Tuning a nanobody against a Buddleja alternifolia DUF4283 domain-containing protein

A strand glutamine sits at the heart of this site on the Buddleja alternifolia DUF4283 domain-containing protein, offering hydrogen bonds through both backbone and side chain. All structures and outcomes here come from comparing computed models, not from measurement.

Target: MRVLKSNPDFDPKDESPILPIWIKVLGLKPYWFHRQFLFHVASLIGKPLKLDEATTEIANPVMARICVEINILERLQQEIPVQVGDKICTLKIQYEGIS

Starting nanobody: QVQLVESGGGLVQAGGSLRLSCAVSGRTSSIGVMGWFRQAPGKEREFVAGIRWSGRSSYVADSAKGRFTISRDNAKNSVYLQMDSLKPEDTALYYCAAAPPRSYFGVASPRVYDYWGQGTQVTVSS

Predicted starting complex, target first:
Amino acid sequence: MRVLKSNPDFDPKDESPILPIWIKVLGLKPYWFHRQFLFHVASLIGKPLKLDEATTEIANPVMARICVEINILERLQQEIPVQVGDKICTLKIQYEGIS
Amino acid sequence: QVQLVESGGGLVQAGGSLRLSCAVSGRTSSIGVMGWFRQAPGKEREFVAGIRWSGRSSYVADSAKGRFTISRDNAKNSVYLQMDSLKPEDTALYYCAAAPPRSYFGVASPRVYDYWGQGTQVTVSS
Repeated sequence: MRVLKSNPDFDPKDESPILPIWIKVLGLKPYWFHRQFLFHVASLIGKPLKLDEATTEIANPVMARICVEINILERLQQEIPVQVGDKICTLKIQYEGIS
Repeated sequence: QVQLVESGGGLVQAGGSLRLSCAVSGRTSSIGVMGWFRQAPGKEREFVAGIRWSGRSSYVADSAKGRFTISRDNAKNSVYLQMDSLKPEDTALYYCAAAPPRSYFGVASPRVYDYWGQGTQVTVSS
């Protein structure tokens, strides 16, 4: 949603609720900072579009920044459980420009 | 093939507890993750909890965190959902589901689960 504040004038028919949104993914292990895995995680949220180039340049990144096409009228998940190897890991998701 | 049979549902007053069981039969080597999902009337199916078949790692959804516990009994090929401090909002048909082993996948996505039980009804009265 372009506006998440209390705005009663919003009309979904005037604008598509599907928007490119940057997300921050936290809780990643260092070995997981490669495009194939990051795009898979993003695909659990929406349609992955691109990685922030700075994400791939940092030797010890603490989060990944990914552009994802998201329907902002749907409930936005703040945590995503992902099975990797013999573990279920919890990834935290922060949505830029929303809230 | 894998077959899943849920049991343990029923009627309970708010604040009460239930323990759901999922009996697993068939080719258990085809199982990577077991999940519990629930569906209330008029709502979409919602992930509740998941556990690795090994039993070593699990996750409980935020709506149930601190109240529900998922566990596995290796000897009986069973998965359990212990539900404590039940609320009327927990009223739903509860499904056990199994997903095959894969390198990685989203545990809360129903589409990754190939096998589903028939469900067991949980009703929490206020």

Numbering runs sequentially along each chain, not by an antibody scheme. Initially, the binder's CDR3 pairs its backbone with target P81, Q83 (that glutamine) and G85, while CDR2 reaches target E79, D86, K87, I88 and T90. Each round modifies the working design, meaning the best so far.

1. If you make F105L and G106K, predicted binding drops sharply. Binder F105 pairs with and rests against target Q83, while G106 grazes target H40, L44, P81 and V82. Lysine may suit that largely greasy patch poorly, but the variant cannot be placed reliably and neither substitution is isolated.

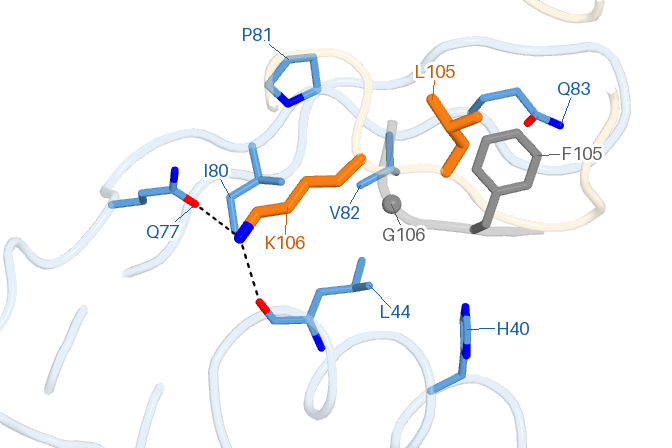
F105L and G106K near target H40, L44 and Q83, with old side chains gray, new ones orange and target residues blue. Only one of the repeated predictions is pictured each time, with dashes for its possible hydrogen bonds; the description keeps to bonds found in a majority of the models.

2. Taken together, Y104L and F105L appear to strongly disfavor modelled binding. Both rings go, one from against target F37, H40 and V84, the other from Q83. Leucines may cover that surface less well, though no dependable pose emerges to check.

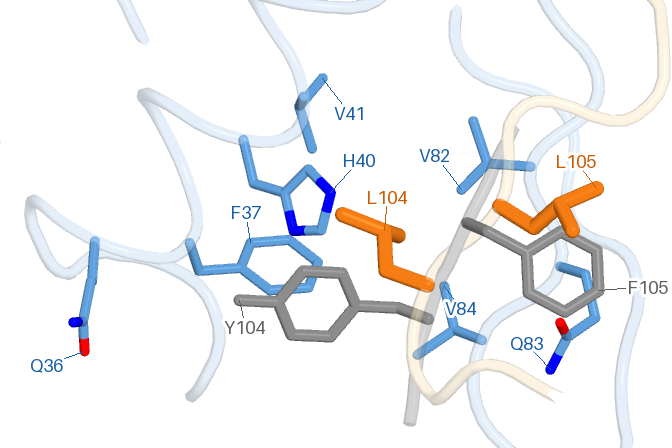
Y104L and F105L beside target F37, H40, Q83 and V84.

3. With V33T and R102P, the binder is predicted to underperform the working design. Binder V33 leans on target Q83, which R102 only brushes. Added polarity or a proline-constrained CDR3 could be responsible; the new contacts are uncertain.

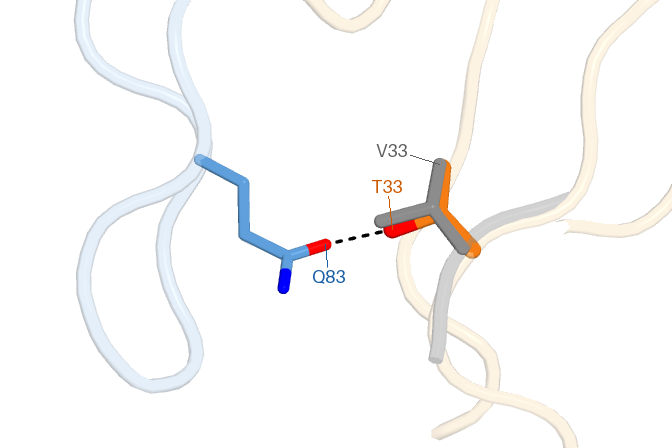
V33T beside target Q83.

4. The variant carrying Y59W and V107W is expected to associate far less readily. Binder Y59 hydrogen-bonds to target E79 and touches P81 and T90, while V107 nestles among target P81, V82, Q83 and I88. Either tryptophan might crowd the strands, and the docking is unresolved.

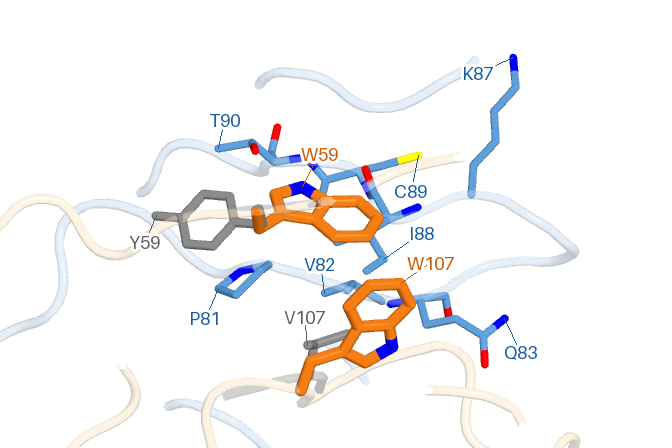
Y59W and V107W laid onto the earlier pose, near target P81, I88 and T90.

5. Edited by R102L and V107W, the binder is predicted to bind much less strongly, with no settled pose. Binder R102 hardly meets target Q83, so suspicion falls on the recurring tryptophan at closely packed position 107, although it is not tested alone.

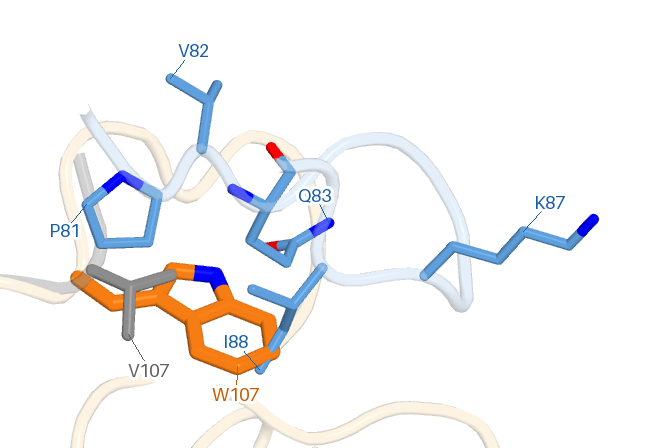
V107W laid onto the earlier pose, among target P81, V82, Q83 and I88.

6. Y104V badly hurts computed binding. This isolates the binder's tyrosine against target F37, H40 and V84. The variant has no trustworthy placement, suggesting that the interface, as it stands, depends on that ring's reach.

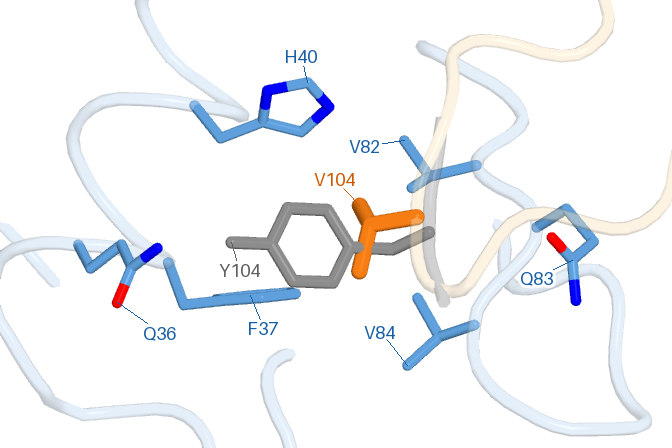
Y104V near target F37, H40 and V84.

7. If you make V33F, predicted binding goes down. The binder's compact valine sits against target Q83, where a phenyl ring may be too bulky, though the model cannot say where it ends up.

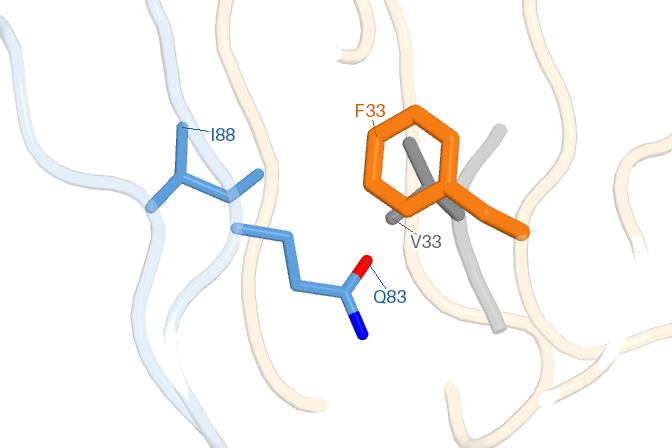
V33F near target Q83 and I88.

8. As a pair, Y104F and F105S appear to heavily disfavor modelled binding. Binder 104 keeps a ring for target F37 but loses its hydroxyl, and 105 loses the bulk that covers target Q83. Without a credible pose, either loss could matter.

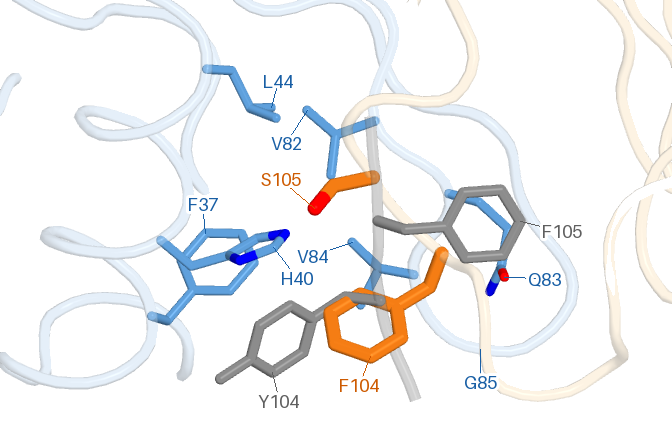
Y104F and F105S laid onto the earlier pose, near target F37, H40 and Q83.

9. With G106V, the binder is predicted to outperform the working design, and the substitution is kept. Where glycine only skims the surface, valine presses against target F37, H40 and L44, plausibly filling a hydrophobic gap. Binder Y104 leaves target H40, but binder F47 gains target P81, and the binder's R102 backbone bonds to target Q83.

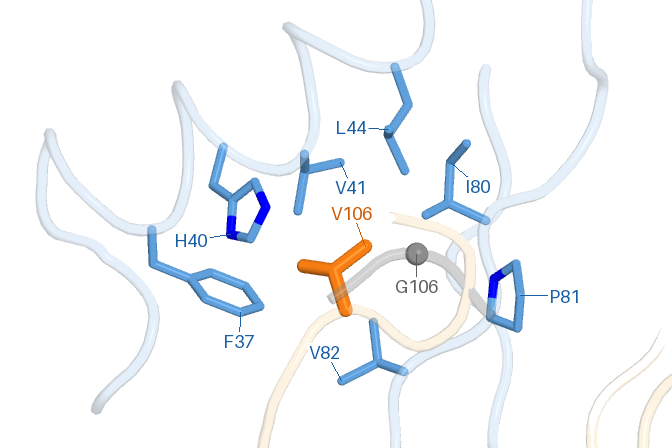
G106V among target F37, H40, V41 and L44.

10. Retried on this background, Y104V is expected to associate about as readily as the working design, and is not adopted. Valine keeps target W32 and F37 but gives up Y31 and V84, while binder R52 and S103 gain hydrogen bonds to target Q83. Compared with round 6, binder V106 seems to make the tyrosine less necessary.

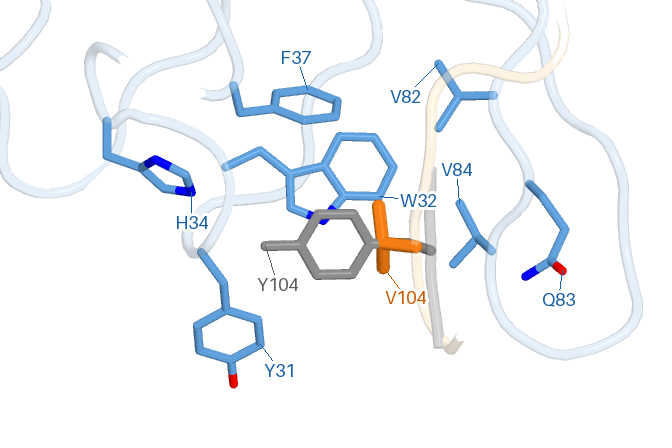
Y104V near target Y31, W32, F37 and V84.

11. Given S103L and Y104S, the binder is predicted to bind far more weakly. Binder S103 pairs with the backbone of target G85, and Y104 lies against target Y31, W32, F37 and V84. Serine may be too small for that patch, but the pose is unclear and leucine could contribute.

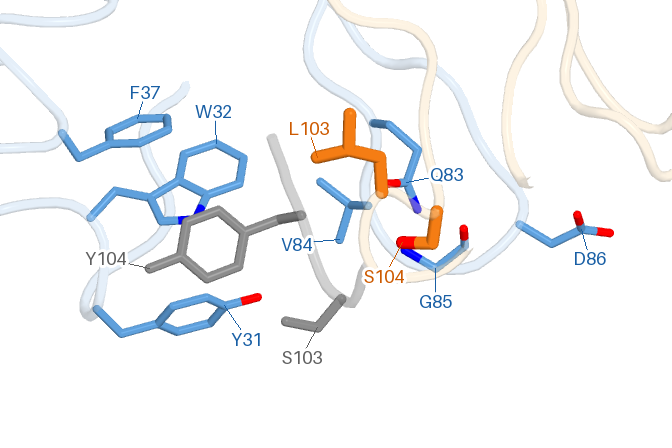
S103L and Y104S laid onto the earlier pose, near target W32, F37 and G85.

12. S103Y with V107F severely hurts computed binding and leaves no reliable pose. Both original residues make backbone hydrogen bonds, to target G85 and P81 respectively. An aromatic at binder 107 again accompanies a large loss, consistent with crowding, though the tyrosine is not cleared.

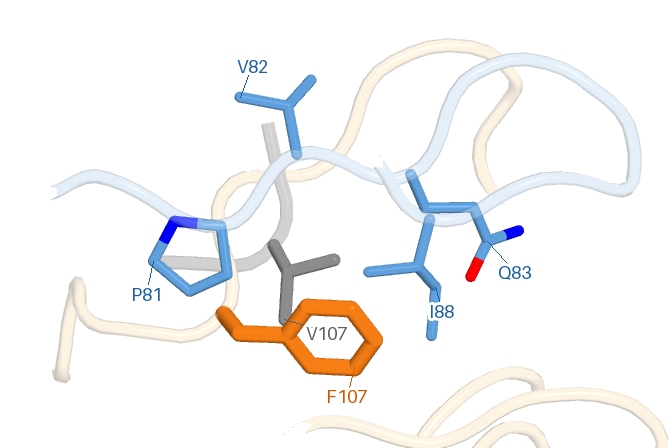
V107F among target P81, V82, Q83 and I88.

13. If you make S57A and Y104V, predicted binding falls steeply. Y104V alone is neutral in round 10, which implicates S57A, at least in this pairing. Binder S57 touches target K87 and hydrogen-bonds to the I88 backbone. Losing its hydroxyl may cost a bond that alanine cannot offset with packing, though the new geometry is unknown.

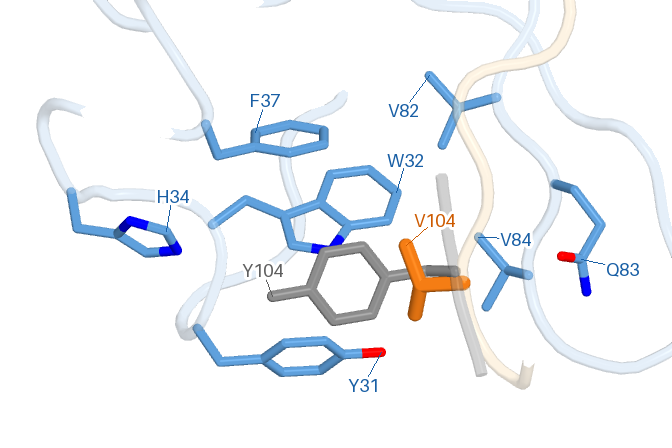
Y104V laid onto the earlier pose, near target Y31, W32 and F37.

14. The variant with S57Y and R111I is expected to associate much less readily. It alters two hydrogen-bonding binder residues: S57, linked to target I88, and R111, linked to target H40. No convincing complex forms, and the effects cannot be separated.

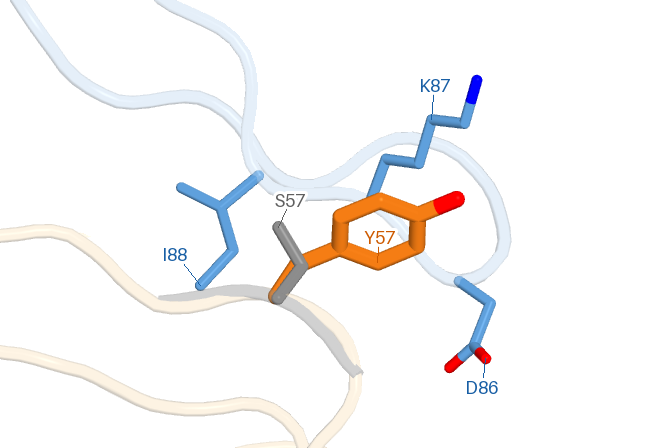
S57Y laid onto the earlier pose, beside target D86, K87 and I88.

15. Edited by Y104A, the binder is predicted to bind less strongly. Tyrosine covers target Y31, W32, F37 and V84, whereas alanine scarcely reaches W32, Q83 and V84. Binder V106 trades target F37 for V41, and binder R102 loses its bond to target Q83. A methyl group seems too little here.

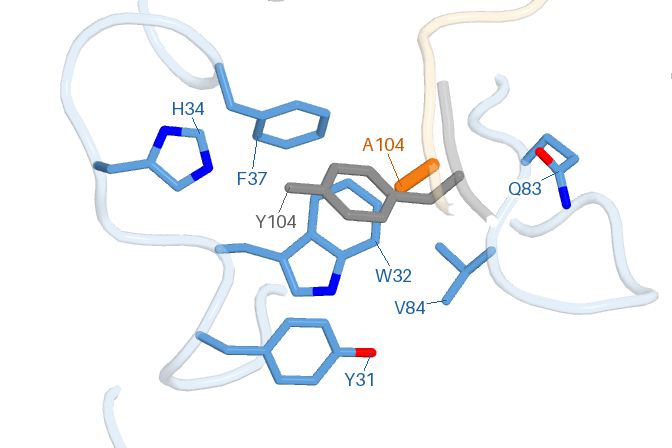
Y104A near target Y31, W32, F37 and V84.

16. S54G with Y59R greatly hurts computed binding. Binder S54 has no stable contact, while Y59 bonds to target E79 and lies across P81 and T90. Arginine could pair with that glutamate but may miss the ring's packing, a tentative reading with two substitutions and no firm pose.

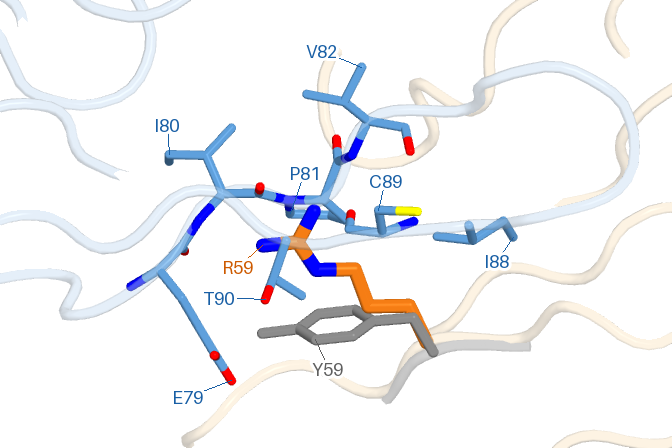
Y59R laid onto the earlier pose, near target E79, P81 and T90.

17. If you make S103E and F105L, predicted binding goes up, and both carry forward. Binder E103 retains the pairing with target G85 and adds a backbone bond to Q83. Binder L105 preserves phenylalanine's contacts with target Q83, which binder R52 now also engages. Closer enclosure of the glutamine may explain the gain, but neither substitution earns sole credit.

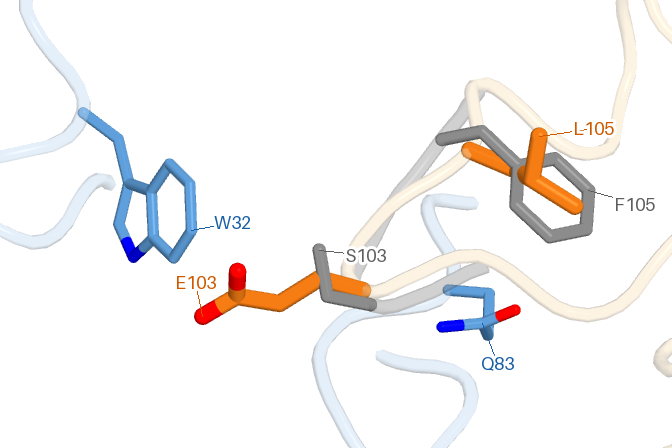
S103E and F105L near target W32 and Q83.

18. Taken together, S54G and Y104V appear to favor modelled binding, and both are kept. Binder 54 makes no lasting contact either way. Valine holds target F37 but loses tyrosine's contact with W32 and bond to H34, and binder R52 loses its bond to target Q83. These contacts do not explain the improvement.

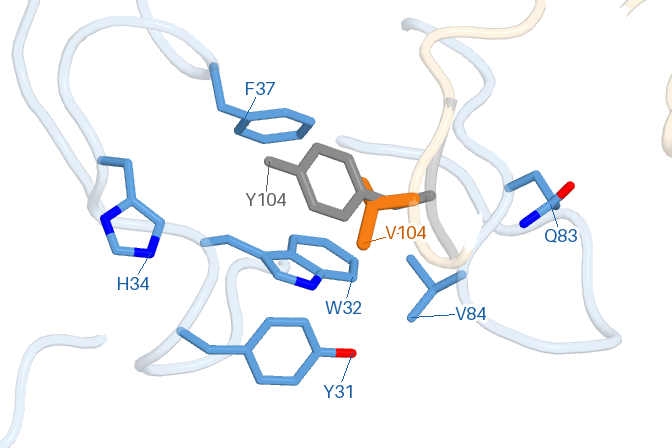
Y104V near target W32, H34 and F37.

19. With S57W and V104Q, the binder is predicted to outperform the working design, so both stay. Tryptophan trades serine's bond to target I88 for one to Q83 and spreads over Q83, K87 and I88. Glutamine leaves target F37 to touch and hydrogen-bond with W32. Together these may outweigh the packing lost by binder V33, F47 and R52.

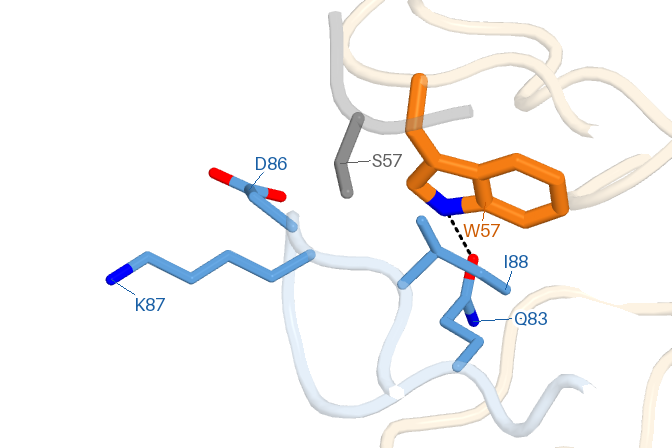
S57W beside target Q83, D86, K87 and I88.

The best design comes from round 19 and carries S54G, S57W, S103E, Y104Q, F105L and G106V. It is predicted to bind far better than the start, with a confidently modelled interface.

Final nanobody: QVQLVESGGGLVQAGGSLRLSCAVSGRTSSIGVMGWFRQAPGKEREFVAGIRWGGRWSYVADSAKGRFTISRDNAKNSVYLQMDSLKPEDTALYYCAAAPPREQLVVASPRVYDYWGQGTQVTVSS

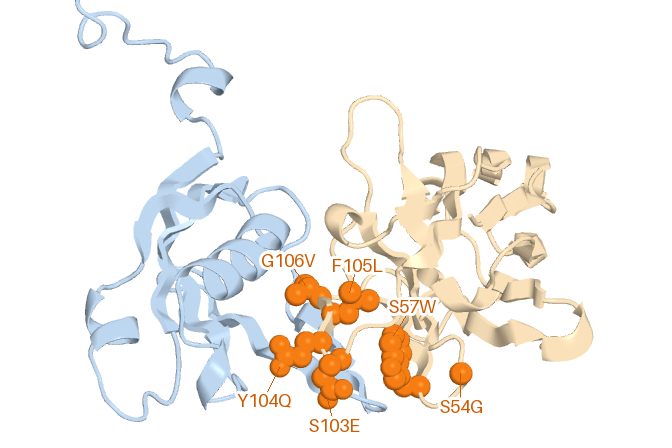
The final complex, with the target pale blue, the binder pale orange and substituted side chains as orange spheres.

The predictions favor a CDR3 whose backbone at 103, 105 and 107 pairs with target G85, Q83 and P81, with glutamate, leucine and valine as the final side chains. The clearest single gain is a compact hydrophobe at binder 106, facing target F37 and H40. With that present, binder 104 can meet the target's aromatic patch as tyrosine, valine or, alongside W57, glutamine.

Outside CDR3, the favored designs keep binder Y59 on target E79, P81 and T90, plus salt bridges from binder R52 and K65 to target D86 and E79, although those bridges are never tested directly. Binder 57 does well with serine or tryptophan, each supplying a hydrogen bond.

The predictions argue against phenylalanine at binder 33, alanine at 104, and shrinking 104 before 106 is filled. On the weaker evidence of paired substitutions, they also disfavor aromatics at 107, lysine at 106, alanine at 57 and replacing Y59.